Tuning a nanobody against a SnoaL-like protein

The target is a SnoaL-like domain-containing protein from Pseudomonadota, and the sequence used here may be just one domain of it. The site includes a strand and loop around F29, R31, H32 and Q33, a helical stretch from A42 to A53, and a patch from F82 to E88 that mixes nonpolar and acidic side chains.

Target sequence: MALFEKLVKSLESNTADDYLELLHPEYVFVRHQSGEEVAKEAWSATVTGMFNAMAEGKLSWSDTRCLYENDDILVYHNIGTFPDGTKESIIAVHTLRDGKIIRTESGATPLNL

Starting nanobody: QVQLVESGGGLVQAGGSLRLACIASGRTSGIRGMAWFRQAPGKEREFVAAISRRGDKTYYGESVKGRFTISRDNAKNTVYLQMNRLKPEDTAVYFCAADTEGFGFFRPESGYDFWGQGTQVTVSS

The predicted pose of the binder on its target:
Amino acid sequence: MALFEKLVKSLESNTADDYLELLHPEYVFVRHQSGEEVAKEAWSATVTGMFNAMAEGKLSWSDTRCLYENDDILVYHNIGTFPDGTKESIIAVHTLRDGKIIRTESGATPLNL
Amino acid sequence: QVQLVESGGGLVQAGGSLRLACIASGRTSGIRGMAWFRQAPGKEREFVAAISRRGDKTYYGESVKGRFTISRDNAKNTVYLQMNRLKPEDTAVYFCAADTEGFGFFRPESGYDFWGQGTQVTVSS
Repeated sequence: MALFEKLVKSLESNTADDYLELLHPEYVFVRHQSGEEVAKEAWSATVTGMFNAMAEGKLSWSDTRCLYENDDILVYHNIGTFPDGTKESIIAVHTLRDGKIIRTESGATPLNL
Repeated sequence: QVQLVESGGGLVQAGGSLRLACIASGRTSGIRGMAWFRQAPGKEREFVAAISRRGDKTYYGESVKGRFTISRDNAKNTVYLQMNRLKPEDTAVYFCAADTEGFGFFRPESGYDFWGQGTQVTVSS
């Protein structure tokens, strides 16, 4: 199964476990406005909260599409609908190592200002 | 970039009140949610309160619920924390935080990407 397919399947789960398994031990998330690198432990806490919100219907993803994938990189698009009703068009770039995601960089454009 | 500056801290007697303010400057149009955290000496930073971009949704930590009120004035790029019925346990440095990516709705500290320097609140018995 390609990494994009595993990622999409993990986001349909009720828990963060499948998503977190896709992350390399040295994973960082890069915040798109500050440039801050968020280490795996802190990011995992945020993602756990996101999966709880998804289970409650307060956070959802739509229009998920793979833009490019090879052994080194995965680029995808989706639309996030957040608990305050805000929608964002998101492009995420995942740097891969050993079949795991080691780094995520992203940009987001608000859609329902 | 976003800069956050807190004010309004100080010394107050138990049972008293204080109002903290946090003024945001820079690229403020990207700010989604705002929050207050606090850190007492020797303790981990604790979530206090959060408010949505439009101000219509508010969230509180259990230890402050019913006593503290968060509000915002978007015309002034300012978030307030009204602290009533203060207790010695409320003594801490209070930090303002901004969430530009929406992750703060889940209220872990890592959901906020910009932080102020903090303002000291001391509650005497």

Every structure and outcome here comes from computation, and nothing has been measured. Residues are numbered sequentially along each chain, not by an antibody scheme. The nanobody initially meets the target mostly through CDR3, with help from CDR1 and CDR2. Each mutant is built on the best design so far, the parent, and compared with it. All edits are to the nanobody.

We begin with E101D in CDR3. E101 lies against target R31 and H32, forming a salt bridge with the arginine and hydrogen bonds with the histidine's backbone and side chain. The mutant ranks about the same, and the parent stays. Aspartate keeps the packing and salt bridge but drops the hydrogen bonds, which suggests that they add little here.

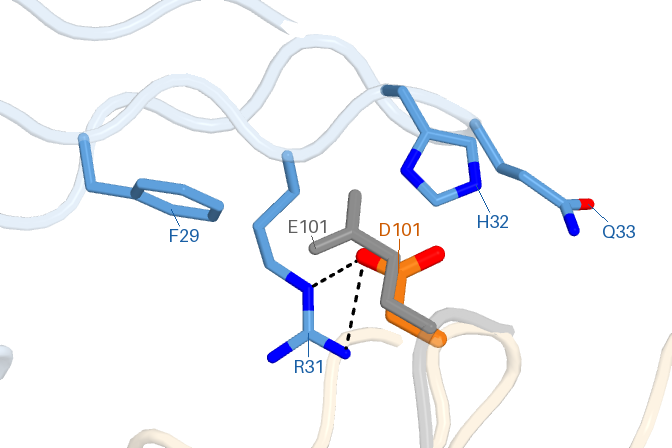
E101D beside target R31 and H32, with the old side chain in gray, the new one in orange and target residues in blue. Dashes in these pictures mark polar contacts in a single prediction; a bond that most other predictions lack is treated as absent in the text.

D113E lengthens a CDR3 acid that rests on target R31. Predicted affinity rises sharply, and this becomes the parent. Glutamate also reaches target Q33 and S34, hydrogen bonding to both backbones and the serine side chain. The backbone of nanobody Y112 gains a bond to target R31, while nanobody E101 loses its bond to the target H32 side chain. In this setting, the extra methylene probably brings the carboxylate within reach of the loop.

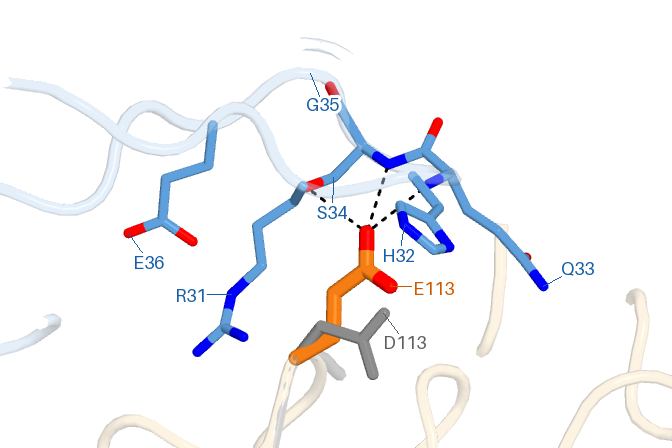
D113E with target R31, Q33 and S34.

F103I alters a CDR3 ring nestled among target F29, W43, T46 and M50. The mutant underperforms badly in silico and is dropped. No reliable pose emerges, so its contacts are unknown. Isoleucine is hydrophobic too, but smaller and branched near the backbone, and it probably cannot fill this aromatic pocket as a flat ring does.

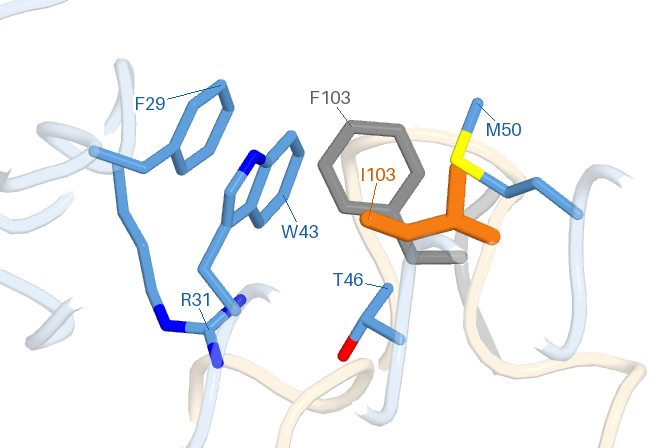
F103I with target F29, W43, T46 and M50.

G55T adds a side chain at a CDR2 position with no consistent target contact. It ranks better and is carried forward. T55 hydrogen bonds to the backbone of target D84. Nanobody S52 now packs against and bonds to that aspartate, and nanobody R54 meets target T86, though nanobody P108 leaves target T46. Threonine may both supply a bond and steady a flexible loop.

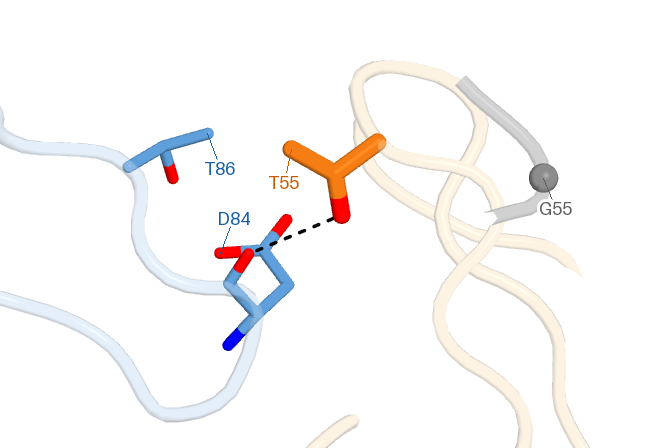
G55T near target D84 and T86, with the old binder laid onto the new pose.

R32S shortens a CDR1 residue that hydrogen bonds to target T86 and packs against target E88 in a salt bridge. Predicted affinity falls steeply, so R32 stays. Serine makes no lasting contact, and the backbone bond from nanobody Y112 to target R31 disappears too. The position seems to need enough length to reach the target.

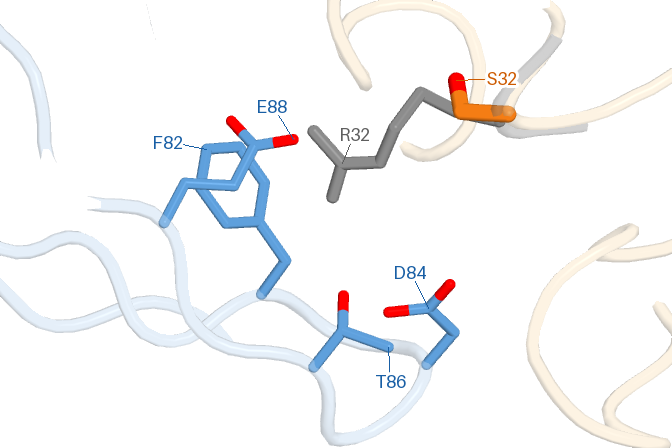
R32S with target T86 and E88.

The next mutant combines R32F, F105I and F114Y. R32 engages target T86 and E88, while in CDR3, F105 covers target P83 and D84 and F114 rests on target Q33. The combination ranks far worse and is set aside. F32 sits against target F82 and D84 instead, I105 keeps only target P83, and Y114 just grazes target S34. Nanobody Y112 again loses its backbone bond. Several contacts erode together, so no single edit can be blamed.

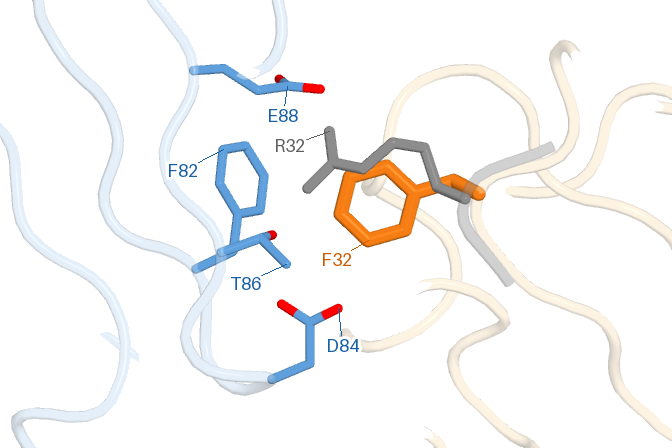
R32F with target F82, D84, T86 and E88.

F103A, F105I and S110D come together in CDR3. F103 occupies the pocket by target W43, F105 covers target P83 and D84, and S110 hydrogen bonds with target R31, A42 and T46. This mutant underperforms by a wide margin in silico and is discarded. It has no dependable pose. Shrinking F103 is a plausible cause, given the isoleucine result, but the other edits may contribute.

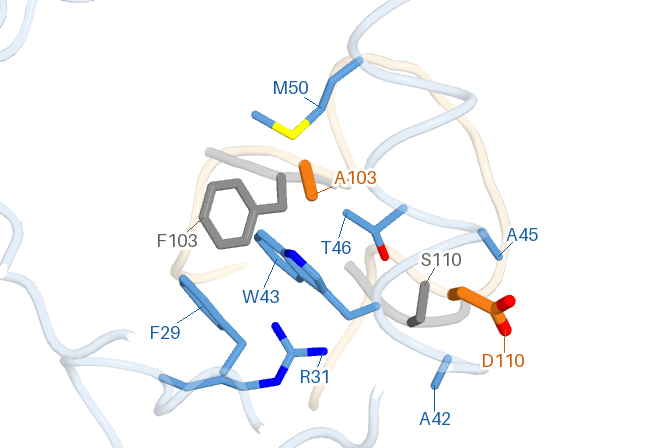
S110D and F103A with target R31, A42, W43, T46 and M50.

Y112F removes the hydroxyl from a CDR3 residue whose backbone bonds to target R31. Predicted affinity falls, and tyrosine is kept. F112 only brushes that arginine, and its neighbors rearrange: nanobody S110 loses its bonds to target R31 and A42, while nanobody G111 gains a backbone bond to target R31 and nanobody E113 a salt bridge. The original bond did not use the hydroxyl, so the effect is probably indirect, through loop shape.

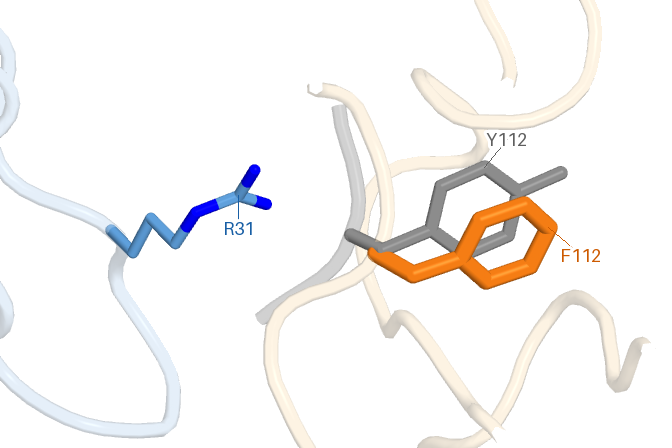
Y112F beside target R31.

Y112E puts an acid at the same position, where the tyrosine backbone meets target R31. The result ranks far worse, leaving the parent unchanged. The complex cannot be modelled with confidence. An opposite charge near the arginine is evidently not enough, and both substitutions fit the idea that the whole tyrosine side chain helps organize CDR3.

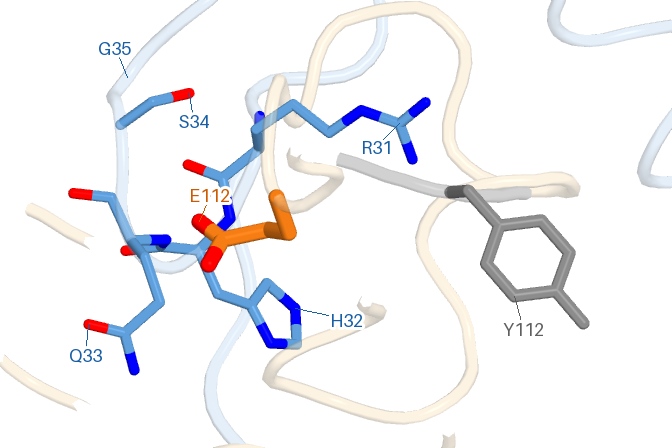
Y112E near target R31, H32 and Q33, with the variant laid onto the earlier design's pose.

E113H replaces the glutamate that lies along target R31, Q33 and S34 and bonds to the latter two. Predicted affinity drops a long way, and the edit is rejected. Histidine packs against and hydrogen bonds to target R31, S34 and E36, but the bonds to the loop's backbone are gone. Nanobody Y112 also loses its bond, and nanobody F114 leaves target Q33. An acid probably suits this spot beside an arginine better, and the ring may displace its neighbors.

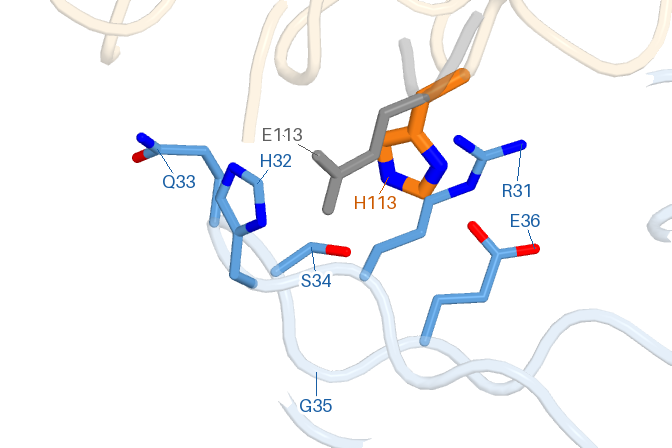
E113H with target R31, Q33, S34 and E36.

K57I and F106M are tried as a pair. K57 in CDR2 bonds to the backbone of target P83, and F106 in CDR3 spreads over target G49, M50, A53, L59, F82 and P83. The ranking is essentially unchanged, and neither edit is kept. I57 rests on target D84, nanobody Y59 picks up target P83, and M106 holds the same patch apart from target A53 and F82. A flexible nonpolar chain seems adequate there, although the edits could be offsetting each other.

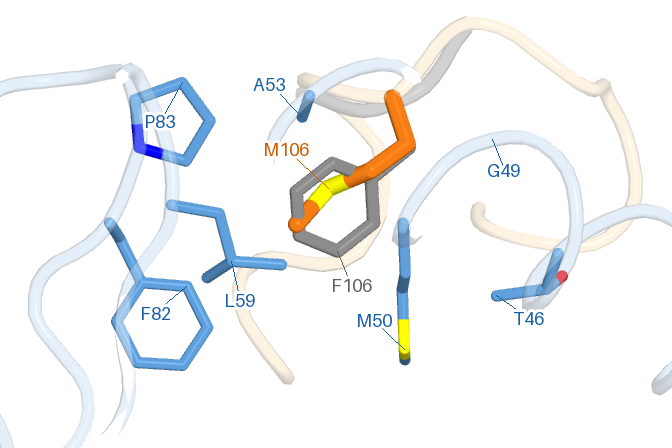
F106M with target G49, M50, A53, L59, F82 and P83.

D56G, Y59L and P108A follow. In CDR2, D56 has no regular target contact and Y59 only skims target P83 and D84, while P108 in CDR3 sits on target A45. The mutant outperforms the parent in silico, and all three edits carry forward. Neither G56 nor nanobody L59 holds a contact, and A108 stays on target A45. Nanobody G111 gains a backbone bond to target T46, and nanobody E101 loses its packing on target R31. The contacts do not clearly explain the gain, though removing proline may let CDR3 settle differently.

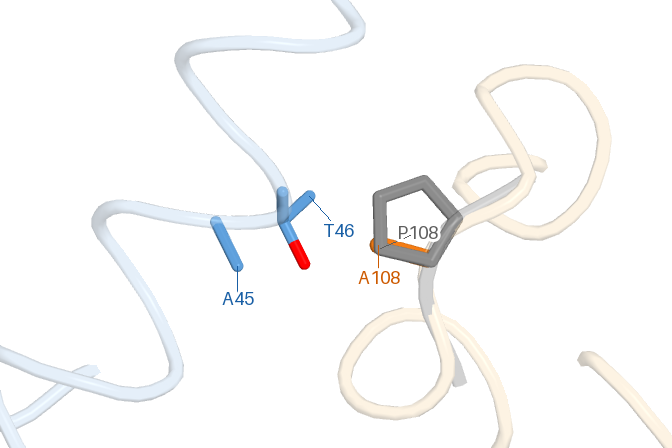
P108A beside target A45 and T46.

Next are K57R, T100Q and S110W. K57 now rests on target D84, T100 in CDR3 touches target Q33, and S110 bonds with target R31, A42 and T46. Predicted affinity falls heavily, and the parent stands. There is no trustworthy pose to inspect. Tryptophan may be too bulky for the serine's place against the helix, but that edit is not tested alone.

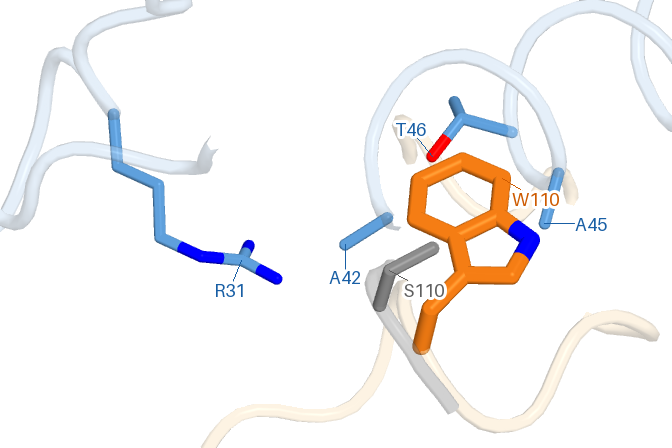
S110W with target R31, A42, A45 and T46.

Another mutant carries R32H, F105R and G111W. R32 forms a salt bridge with target E88, F105 covers target P83 and D84, and the G111 backbone bonds to target T46. It ranks much worse and goes no further. Here too the pose is uncertain. Losing the salt bridge, putting a charge on a proline surface and crowding the helix are all possible causes.

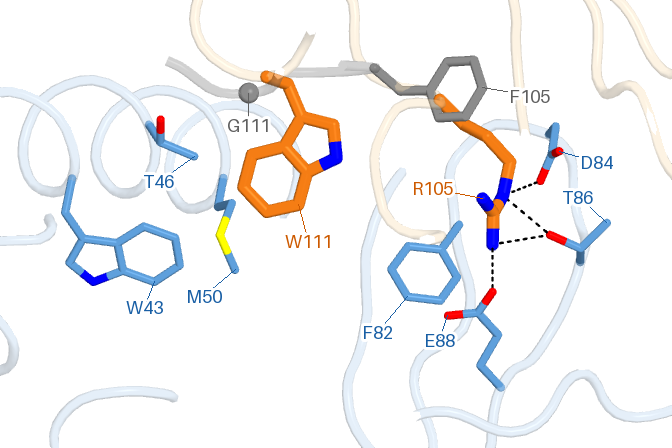
F105R and G111W with target W43, T46, F82 and D84.

T55G restores the original glycine in place of the threonine that bonds to the backbone of target D84. The reversal underperforms in silico, so T55 remains. Glycine makes no steady contact, nanobody S52 loses its bond to target D84, and nanobody R54 leaves target T86. This mirrors the earlier gain and supports the idea that threonine positions its CDR2 neighbors.

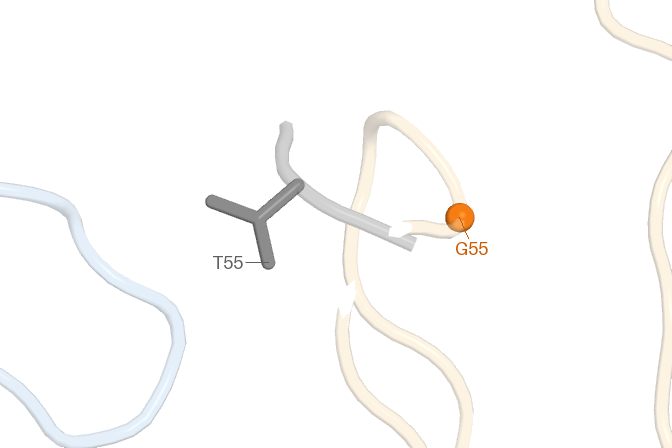
T55G, with the old binder laid onto the new pose and no target residue close enough to draw.

R32Y is paired with E113D. R32 has its salt bridge to target E88, and E113 lies along target R31, Q33 and S34, bonding to the serine. Predicted affinity rises, giving a new parent with both edits. Y32 packs against target E88 and P110, while D113 touches only target R31. Nanobody R54 and T55 now reach target L113, and the arginine also bonds to the backbone of target L111. These new contacts near the target's C terminus may outweigh what the shorter acid gives up. Tyrosine is a tempting explanation, since glutamate beat aspartate earlier, but the pair is never separated.

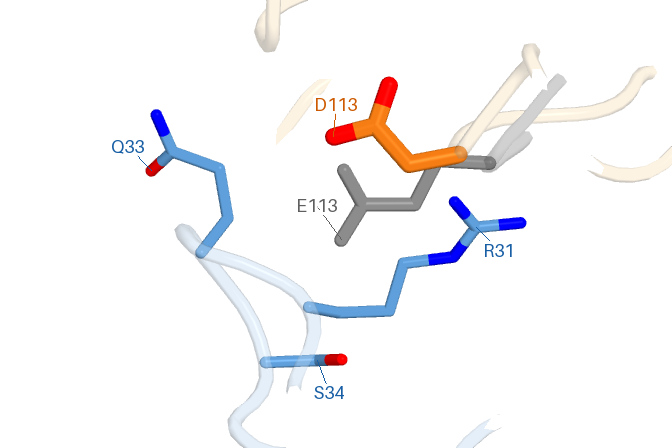
E113D with target R31, Q33 and S34.

E101R, F105N and D113P all fall in CDR3. E101 pairs with target R31 and bonds to the backbone of target H32, F105 covers target P83 and D84, and D113 rests on target R31. The mutant ranks far below the parent and is not kept. No convincing pose is found. Replacing both acids near the target's arginine, one with a positive charge, is a likely problem, though the lost ring and the rigid proline could also matter.

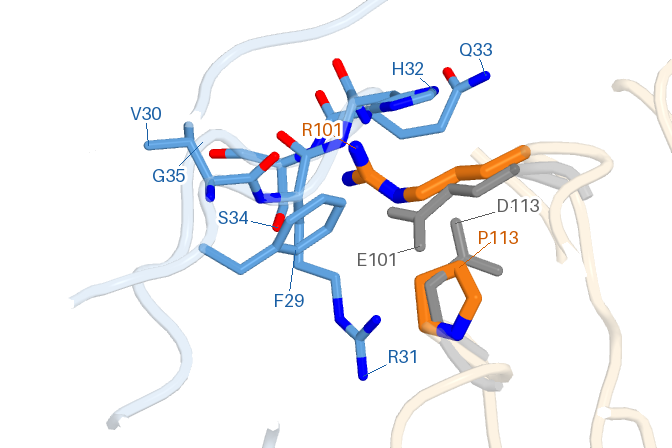
E101R and D113P near target R31, H32 and Q33, with the variant laid onto the earlier design's pose.

K57V and G102Y change a CDR2 lysine that rests on target D84 and a CDR3 glycine that only grazes target F82 and E88. In silico, the pair underperforms severely, and the parent is retained. V57 still meets target D84, and Y102 packs against target F82, P83 and D84, hydrogen bonding to the aspartate. However, nanobody R54 and T55 lose their contacts near the target's C terminus. The added ring may shift the nanobody, so that local gains cost contacts elsewhere, but valine's share is unknown.

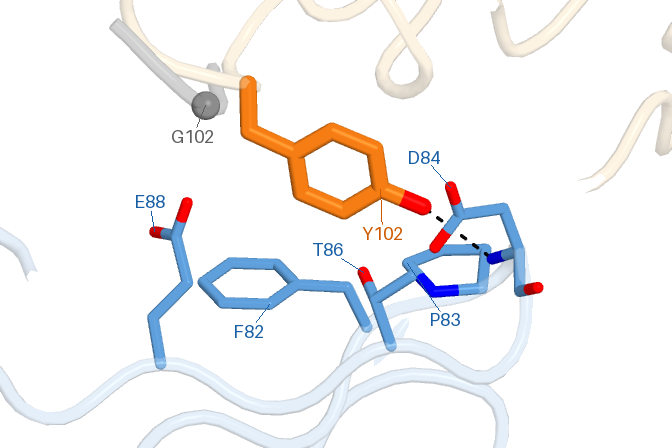
G102Y with target F82, P83, D84 and E88.

The best design overall is the parent produced by R32Y and E113D. It differs from the start by R32Y, G55T, D56G, Y59L and P108A, with position 113 back at aspartate. It ranks far better than the starting nanobody, and its interface is predicted with confidence.

Final nanobody: QVQLVESGGGLVQAGGSLRLACIASGRTSGIYGMAWFRQAPGKEREFVAAISRRTGKTLYGESVKGRFTISRDNAKNTVYLQMNRLKPEDTAVYFCAADTEGFGFFRAESGYDFWGQGTQVTVSS

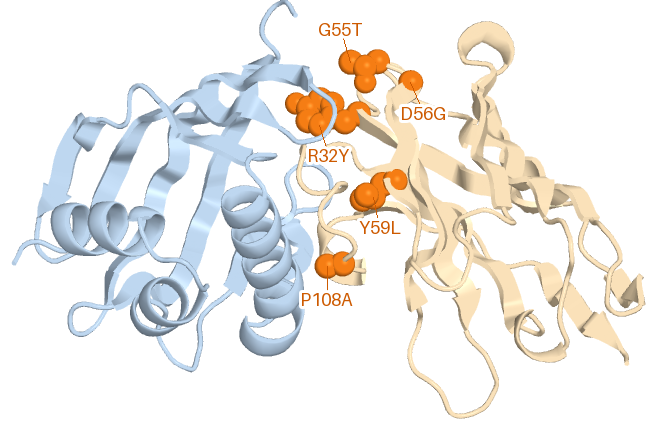
The whole final complex, with the target in pale blue, the nanobody in pale orange and side chains that differ from the start as orange spheres.

For this target, the predictions favor a nonpolar CDR3 center with polar contacts around it. Nanobody position 103 wants phenylalanine in the pocket of target F29, W43, T46 and M50. Position 106 covers the patch around target M50 and P83 with phenylalanine, or possibly methionine. Near target R31, the models prefer acids at nanobody positions 101 and 113, where the best length may depend on the rest of the design, and tyrosine at 112. On the other flank, they favor nanobody T55 bonding to the backbone of target D84, and a long side chain at nanobody position 32 that reaches target E88, either arginine or, as in the final design, tyrosine.

The clearest things to avoid in the nanobody are isoleucine at 103, serine at 32, glycine at 55, histidine at 113, and phenylalanine or glutamate at 112. The predictions also lean toward keeping its F105 and the small G102, S110 and G111, although those were only ever changed alongside other edits.